Antibody design against ferrous iron transport protein A

The antibody Fv studied here covers a surface of bacterial ferrous iron transport protein A where a helix, several strands and their connecting loops meet. Aromatic and aliphatic side chains lie there among charged ones of both signs.

Target sequence: MALHRFRRRSRAGSDRKCPPDKPNLTQAQIDRPVLITGIDSTDQEMIDFLFTLGCFAGETITLISILADNYIIHVKGARYSIDTDLAKAILI

Starting binder: VH: EVQLVQSGAEVKKPGSSVKVSCKASGYTYPNTYFHWVRQAPGQGLEWIGEIILQGGFTNYNQKFKDRATLTVDKSTSTAYMELSSLRSEDTAVYYCARIDFYYDTYTKNEIWGQGTLVTVSS VL: DIQMTQSPSSVSASVGDRVTITCKASQGIYEFLAWYQQKPGKSPKLLIYAGSYLQSGVPSRFSDSGSGTDFTLTISSLQPEDFATYFCQQHLDDPRTFGGGTKVEIK

The two are predicted to dock like this:
Amino acid sequence: MALHRFRRRSRAGSDRKCPPDKPNLTQAQIDRPVLITGIDSTDQEMIDFLFTLGCFAGETITLISILADNYIIHVKGARYSIDTDLAKAILI
Amino acid sequence: EVQLVQSGAEVKKPGSSVKVSCKASGYTYPNTYFHWVRQAPGQGLEWIGEIILQGGFTNYNQKFKDRATLTVDKSTSTAYMELSSLRSEDTAVYYCARIDFYYDTYTKNEIWGQGTLVTVSS
Amino acid sequence: DIQMTQSPSSVSASVGDRVTITCKASQGIYEFLAWYQQKPGKSPKLLIYAGSYLQSGVPSRFSDSGSGTDFTLTISSLQPEDFATYFCQQHLDDPRTFGGGTKVEIK
Repeated sequence: MALHRFRRRSRAGSDRKCPPDKPNLTQAQIDRPVLITGIDSTDQEMIDFLFTLGCFAGETITLISILADNYIIHVKGARYSIDTDLAKAILI
Repeated sequence: EVQLVQSGAEVKKPGSSVKVSCKASGYTYPNTYFHWVRQAPGQGLEWIGEIILQGGFTNYNQKFKDRATLTVDKSTSTAYMELSSLRSEDTAVYYCARIDFYYDTYTKNEIWGQGTLVTVSS
Repeated sequence: DIQMTQSPSSVSASVGDRVTITCKASQGIYEFLAWYQQKPGKSPKLLIYAGSYLQSGVPSRFSDSGSGTDFTLTISSLQPEDFATYFCQQHLDDPRTFGGGTKVEIK
């Protein structure tokens, strides 16, 4: 039952249609991979930047650490430092 | 209703290249991405790589990185997979697949093309 | 690369039987495993996707269990349309990799 996805609510939809108050990367457990469910932003430059890192729906992302206002992430085999605004845009 | 229609079967000689197209009909989101997977006759599935429609970001299985090229044409919603330096072991059905996530209904919709047989023989 | 080992390679079963297919990962993949069904001459079809997303229209007789390295797909009461080959796939790391498949045949 632990992986019985028929019984577990899942997040779905396009980045443009994600409801407010969805969990985001700033709320992730450190060192625990999670699926990205979408990008919550109207800033196309921010969206495109996150896509260049591989941060799109269905990909896994791991929050490695938080240093001041920098979120150290692992995605697509690489580590990046992103600011809080970028981290809040990554829905989980 | 989205469907993926792939280009027709091809017969190729060793050493040549093939380019398979995958056209999405209906609505597509900018953050839509396509996977490419192949299946040799009577065999299992092998992932080639992925490409996102917006911006053309690619990620390859390292096995194919030197021979495979994934591209998209955003204006026609068409993804392409080109495989060069073909060998007989590249004979397979090549599939494209598109993935959409719908958070309102907590569903994932994964749509596959019909497959394209590529035969590599002398 | 993460290796996915499926067993059995085939199983003969009758309509109404409970069928269990196993998949082992060469390293921990948490819950990031998917199950696919493929009928002869057709493209694969997603049955179960790990994480927060479900494929719509999949019958409730299909279920999975496991985490880490050991995973199971169960068909609680086999129906005539369930005779097919089943593949697991890990999607934690690239390259995404598939198990070798399990063919479910009519007895």

All structures are predicted, and every change in binding is a model's estimate from those structures rather than a measurement. Binder residues are marked VH or VL and numbered sequentially along each chain; unmarked residues belong to the target. Each design is compared with the baseline, the best design so far.

1. What does VH Q54R + VL S52I do to the starting binder? Result: The design outperforms it in silico and becomes the baseline. VH Q54 rests against F51; arginine keeps that contact and adds I47, a hydrogen bond to Q44 and a salt bridge to D48. VL I52 reaches L35, where serine has no lasting contact. The pose shifts, and either charge pairing or hydrophobic contact could explain the gain.

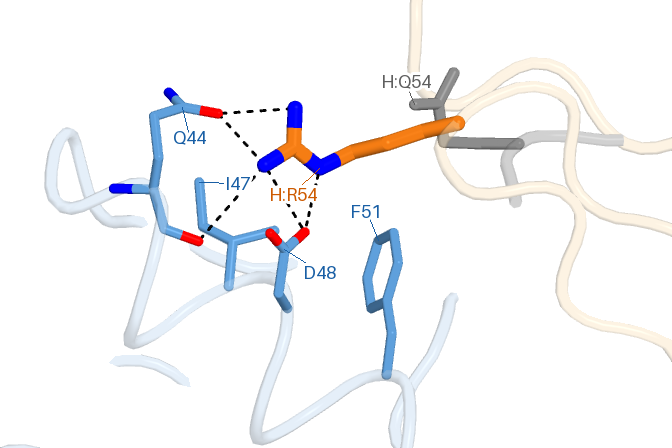
VH Q54R near Q44, I47, D48 and F51, with the old side chain gray, the new one orange and target residues blue. Throughout, dashed lines are the polar contacts of just the one model drawn; the description keeps to bonds found in a majority of the models.

2. How does VH Y106R + VL E31A fare? Result: It is predicted to be very damaging. In the baseline, VH Y106 contacts T37 and hydrogen-bonds to the I92 backbone, while VL E31 forms a salt bridge with R32. Alanine cannot make that bridge, but the variant has no reliable placement, so its contacts are unknown.

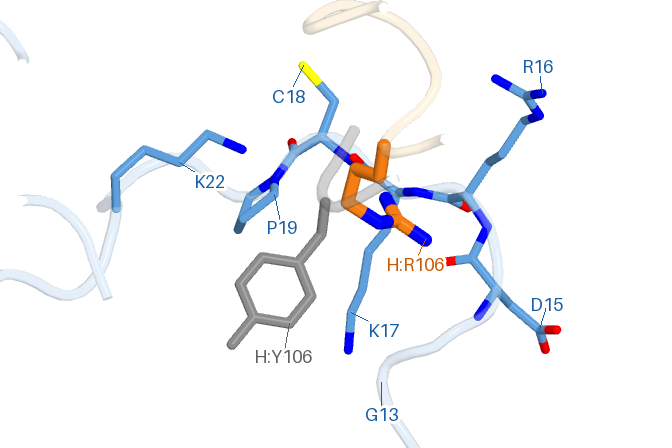
VH Y106R laid onto the baseline pose, near D15, R16, K17, P19 and K22.

3. What follows from VL L92T + VL R96Y? Result: The predicted effect is strongly negative. VL L92 lies against P33 and T60, and VL R96 pairs with E59 and bonds to the G58 backbone. The new pose is uncertain. Removing a positive charge near K76 plausibly fails to repay the loss of a salt bridge and some nonpolar surface.

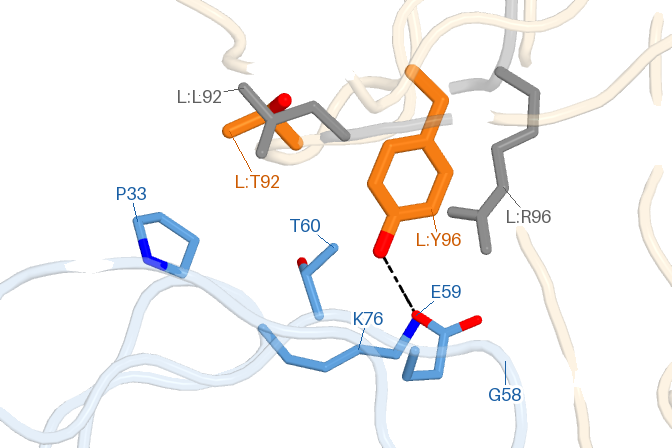
VL L92T + VL R96Y with P33, G58, E59, T60 and K76.

4. How does VL E31D + VL L54R compare with the baseline? Result: It underperforms in silico. The shorter aspartate retains the R32 salt bridge, and neither residue at VL 54 holds a contact with the target. The pose shifts, adding a backbone hydrogen bond from VL H91 to T60. These contacts do not explain the decline.

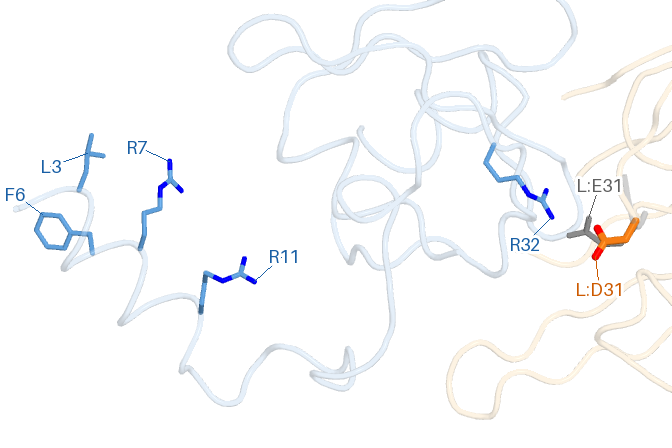
VL E31D with L3, F6, R7, R11 and R32.

5. What is the effect of VH R54H + VH N59W? Result: The pair is expected to help and is carried forward. Histidine gives up I47 and the salt bridge but keeps F51 and hydrogen-bonds to Q44 and D48. VH N59 only grazes K76, whereas tryptophan spreads over G54, F56 and K76. Its broad ring may outweigh the losses, which include the contacts of VH Y33 with A57 as the pose shifts.

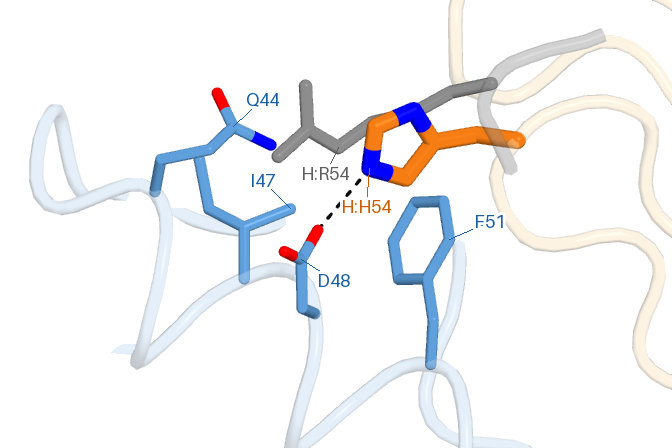
VH R54H with Q44, I47, D48 and F51.

6. What happens with VH Y33R + VH W59N? Result: It is predicted to be very harmful. Both original rings lie against F56, and VH W59 also meets G54 and K76. Polar replacements probably suit this aromatic patch poorly, although the variant cannot be placed with confidence.

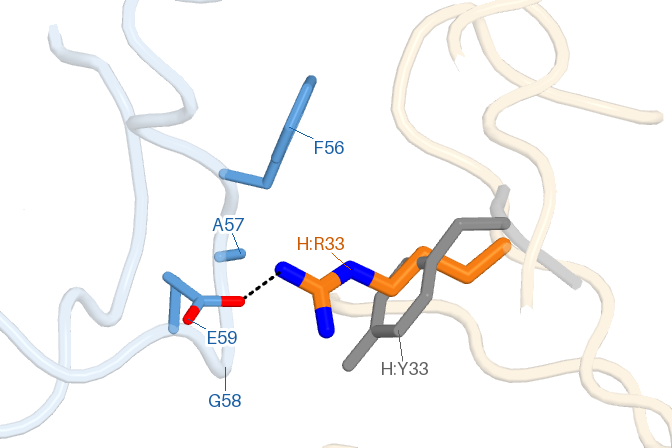
VH Y33R with F56, A57, G58 and E59.

7. How does VH P30D + VH W59N fare? Result: The predicted effect is negative. Aspartate loses proline's faint contact with F51. Asparagine still meets F56 and K76 but not G54, and in the shifted pose VH Y33 regains A57 while VL H91 loses its bond to T60. Both designs that remove the tryptophan decline, suggesting that its bulk is useful.

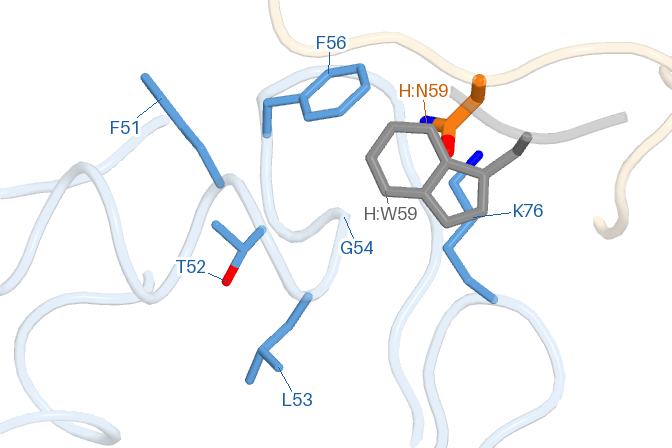
VH W59N with F51, G54, F56 and K76.

8. What does VL Y30R + VL Y49K do? Result: It underperforms by a wide margin in silico. VL Y30 lies over R32 and P33, but arginine instead engages I66 in a different pose. Lysine loses the light contacts of framework residue VL Y49 with L35 and G58. Losing a ring and adding positive charge near R32 may disfavor the earlier arrangement.

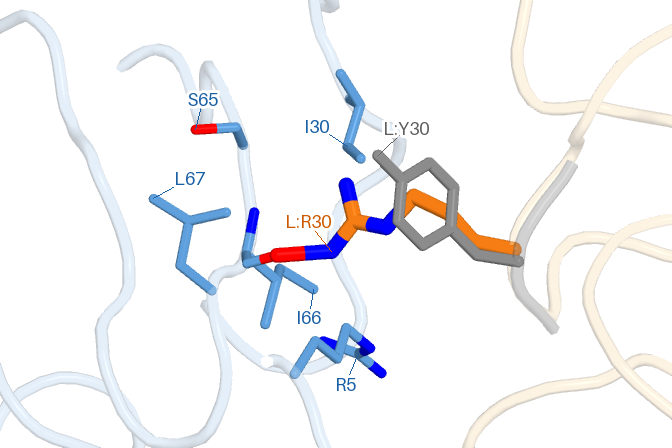
VL Y30R near S65, I66 and L67, with the old binder laid onto the new pose.

9. What comes of VH N31Q + VL E31K? Result: The pair is expected to hurt greatly. VH N31 contacts A57 and bonds to its backbone, while VL E31 pairs with R32. Lysine could repel R32, and the longer glutamine could misplace its amide, but there is no dependable pose to confirm either idea.

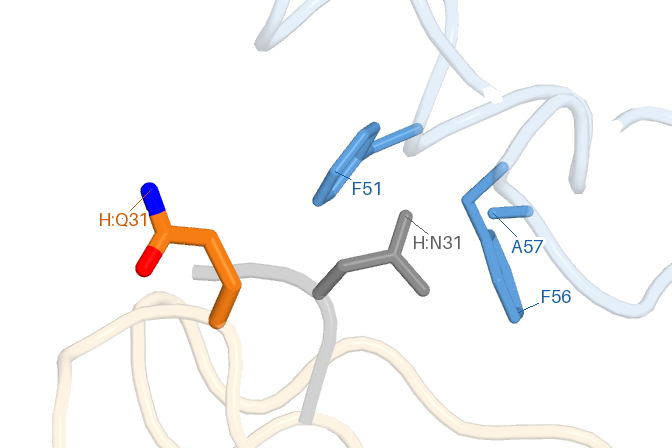
VH N31Q laid onto the baseline pose, near F51, F56 and A57.

10. How does VH H54R + VH Y103F compare? Result: It is predicted to be advantageous and becomes the baseline. Arginine recovers I47 and the D48 salt bridge. VH Y103 only skims T37 and G38, while phenylalanine settles against T37, A57 and G58, perhaps fitting better without the hydroxyl. The shifted pose adds hydrogen bonds from VL Y30 to the D31 backbone and from VL D93 to H74 and the G77 backbone. Neither mutation can take sole credit.

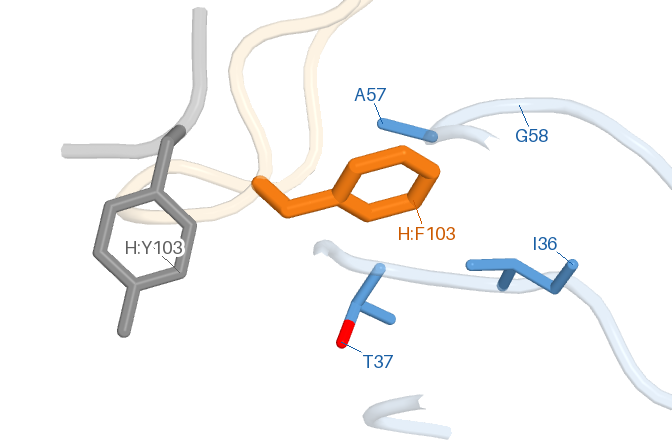
VH Y103F near I36, T37, A57 and G58, with the old binder laid onto the new pose.

11. What is the effect of VL Y30A + VL L92Y? Result: The prediction is strongly negative. Alanine retains P33 but loses R32 and the bond to D31, and the neighboring salt bridge from VL E31 to R32 disappears. Tyrosine at VL 92 meets P33, as leucine does. The lost hold on R32 is a likely cause.

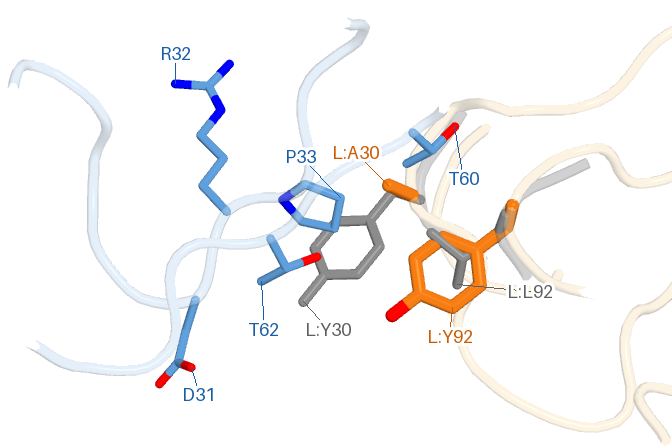
VL Y30A + VL L92Y with D31, R32, P33, T60 and T62.

12. What follows from VH P30D + VL Y53I? Result: It is predicted to be tolerated, with little change, and the baseline stays. Aspartate brushes F51 as proline does. Isoleucine loses the contact of VL Y53 with L3, while VH F101 gains A57. This tolerance hints that VH W59N is the costlier mutation in design 7, though the backgrounds differ.

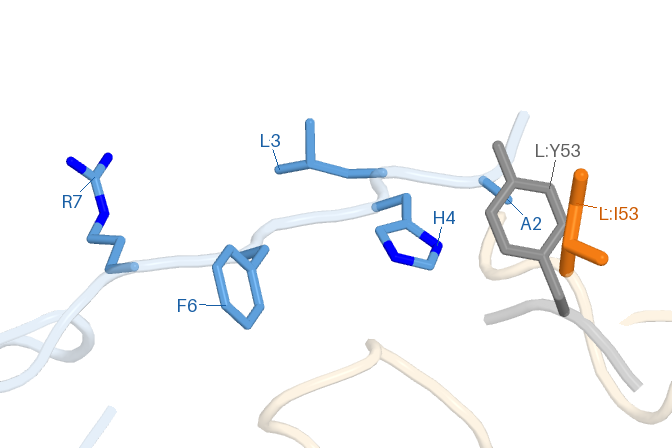
VL Y53I with A2, L3, H4, F6 and R7.

13. How does VH F103A + VL L92N fare? Result: It is predicted to be highly damaging. Alanine trades the ring's close fit against T37, A57 and G58 for glancing contacts with K22, T37 and G38. Asparagine only brushes P33 and T60. Although VH F101 and VH Y106 reach T37 in the shifted pose, they apparently cannot replace the lost nonpolar contact.

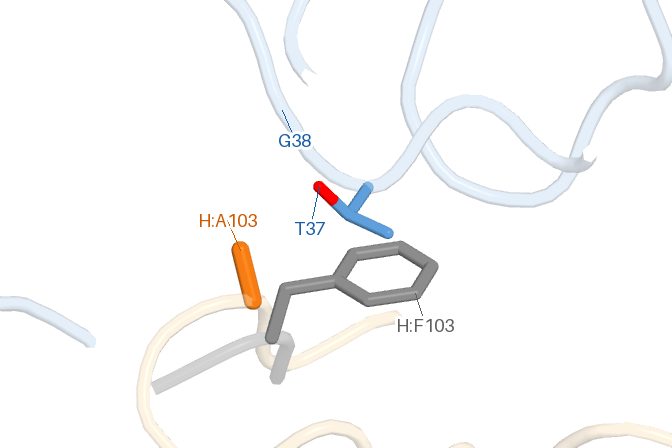
VH F103A near T37 and G38, with the old binder laid onto the new pose.

14. What happens with VH F101H + VL L92W? Result: It falls far short of the baseline in silico. The contact at VH 101 moves from G58 to A57, and tryptophan meets T60 as well as P33. As the pose shifts, VH F103 loses T37 and A57, and VL Y30 loses its bond to D31. These indirect losses may outweigh the new contacts.

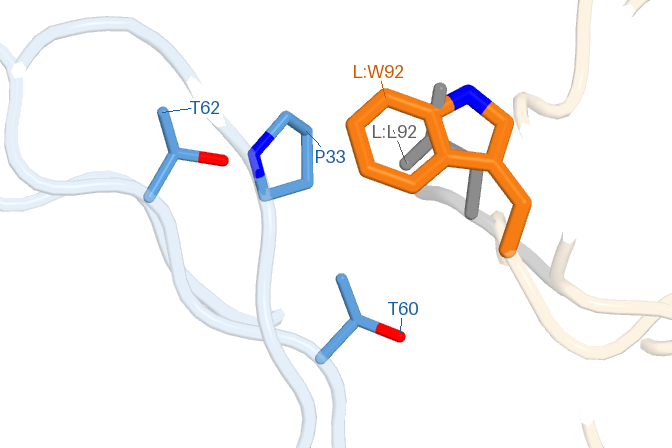
VL L92W with P33, T60 and T62.

15. What does VH F103M + VL F32E do? Result: It is expected to hurt substantially. Methionine meets G38 instead of T37, A57 and G58. VL F32 spans P33, V34, L35 and T60; glutamate keeps P33 and hydrogen-bonds to T60 but leaves V34 and L35. Flat nonpolar rings seem to suit both patches better than flexible or charged chains.

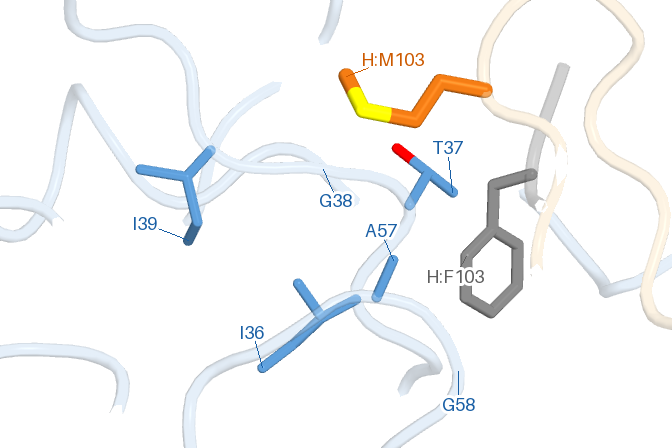
VH F103M with T37, G38, A57 and G58.

16. How does VH R54I + VL Y30D compare? Result: It is predicted to be very harmful. Isoleucine loses Q44, I47 and D48 and only grazes F51. Aspartate forms a salt bridge with R32 but gives up the tyrosine's contacts with D31 and P33. The pose shifts, and the new charge pair appears insufficient to cover these losses.

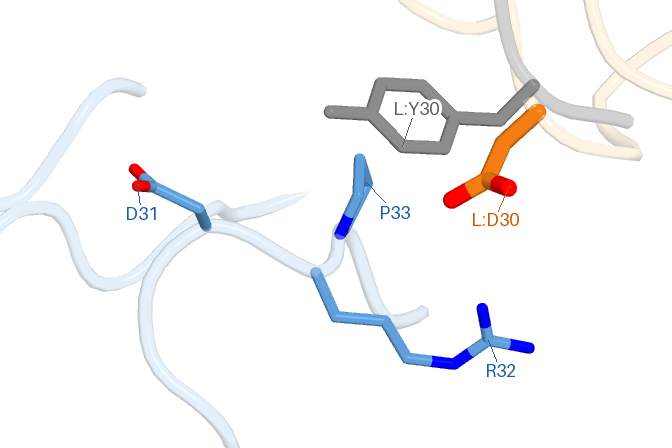
VL Y30D with D31, R32 and P33.

The best design overall is design 10, which carries VH Q54R + VH N59W + VH Y103F + VL S52I. It far outperforms the start in silico, and its interface is predicted with confidence.

Final binder: VH: EVQLVQSGAEVKKPGSSVKVSCKASGYTYPNTYFHWVRQAPGQGLEWIGEIILRGGFTWYNQKFKDRATLTVDKSTSTAYMELSSLRSEDTAVYYCARIDFYFDTYTKNEIWGQGTLVTVSS VL: DIQMTQSPSSVSASVGDRVTITCKASQGIYEFLAWYQQKPGKSPKLLIYAGIYLQSGVPSRFSDSGSGTDFTLTISSLQPEDFATYFCQQHLDDPRTFGGGTKVEIK

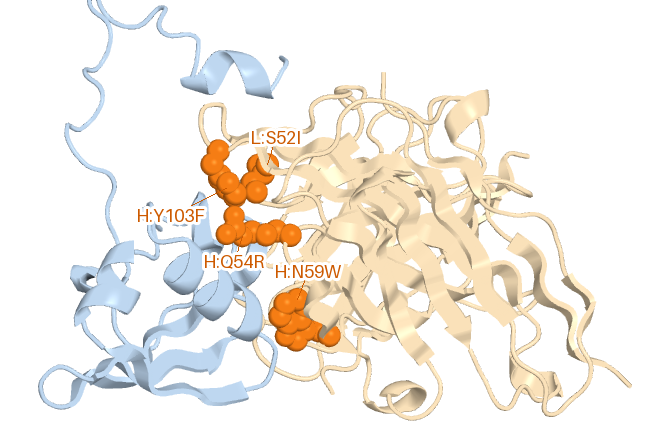
The whole final complex, with the target pale blue, the binder pale orange and side chains that differ from the start as orange spheres.

The predictions favor a binder that covers this target's nonpolar patches with rings and complements the nearby charges. On VH, that means arginine at 54 for Q44, D48 and F51, tryptophan at 59 for G54, F56 and K76, tyrosine at 33 beside F56, and phenylalanines at 101 and 103 around G58. On VL, they favor tyrosine at 30, phenylalanine at 32 and leucine at 92 around P33, with isoleucine at 52 against L35. The modelled salt bridges also link VL E31 to R32, VL R96 to E59, and VH E50 and VL D94 to K76.

The predictions disfavor swapping central aromatic residues for small or charged ones, removing or reversing the charge of VL E31, and making VL L92 more polar or bulkier. VH P30 and VL Y53 appear more forgiving. Because every design pairs two mutations, these preferences for single positions remain inferences.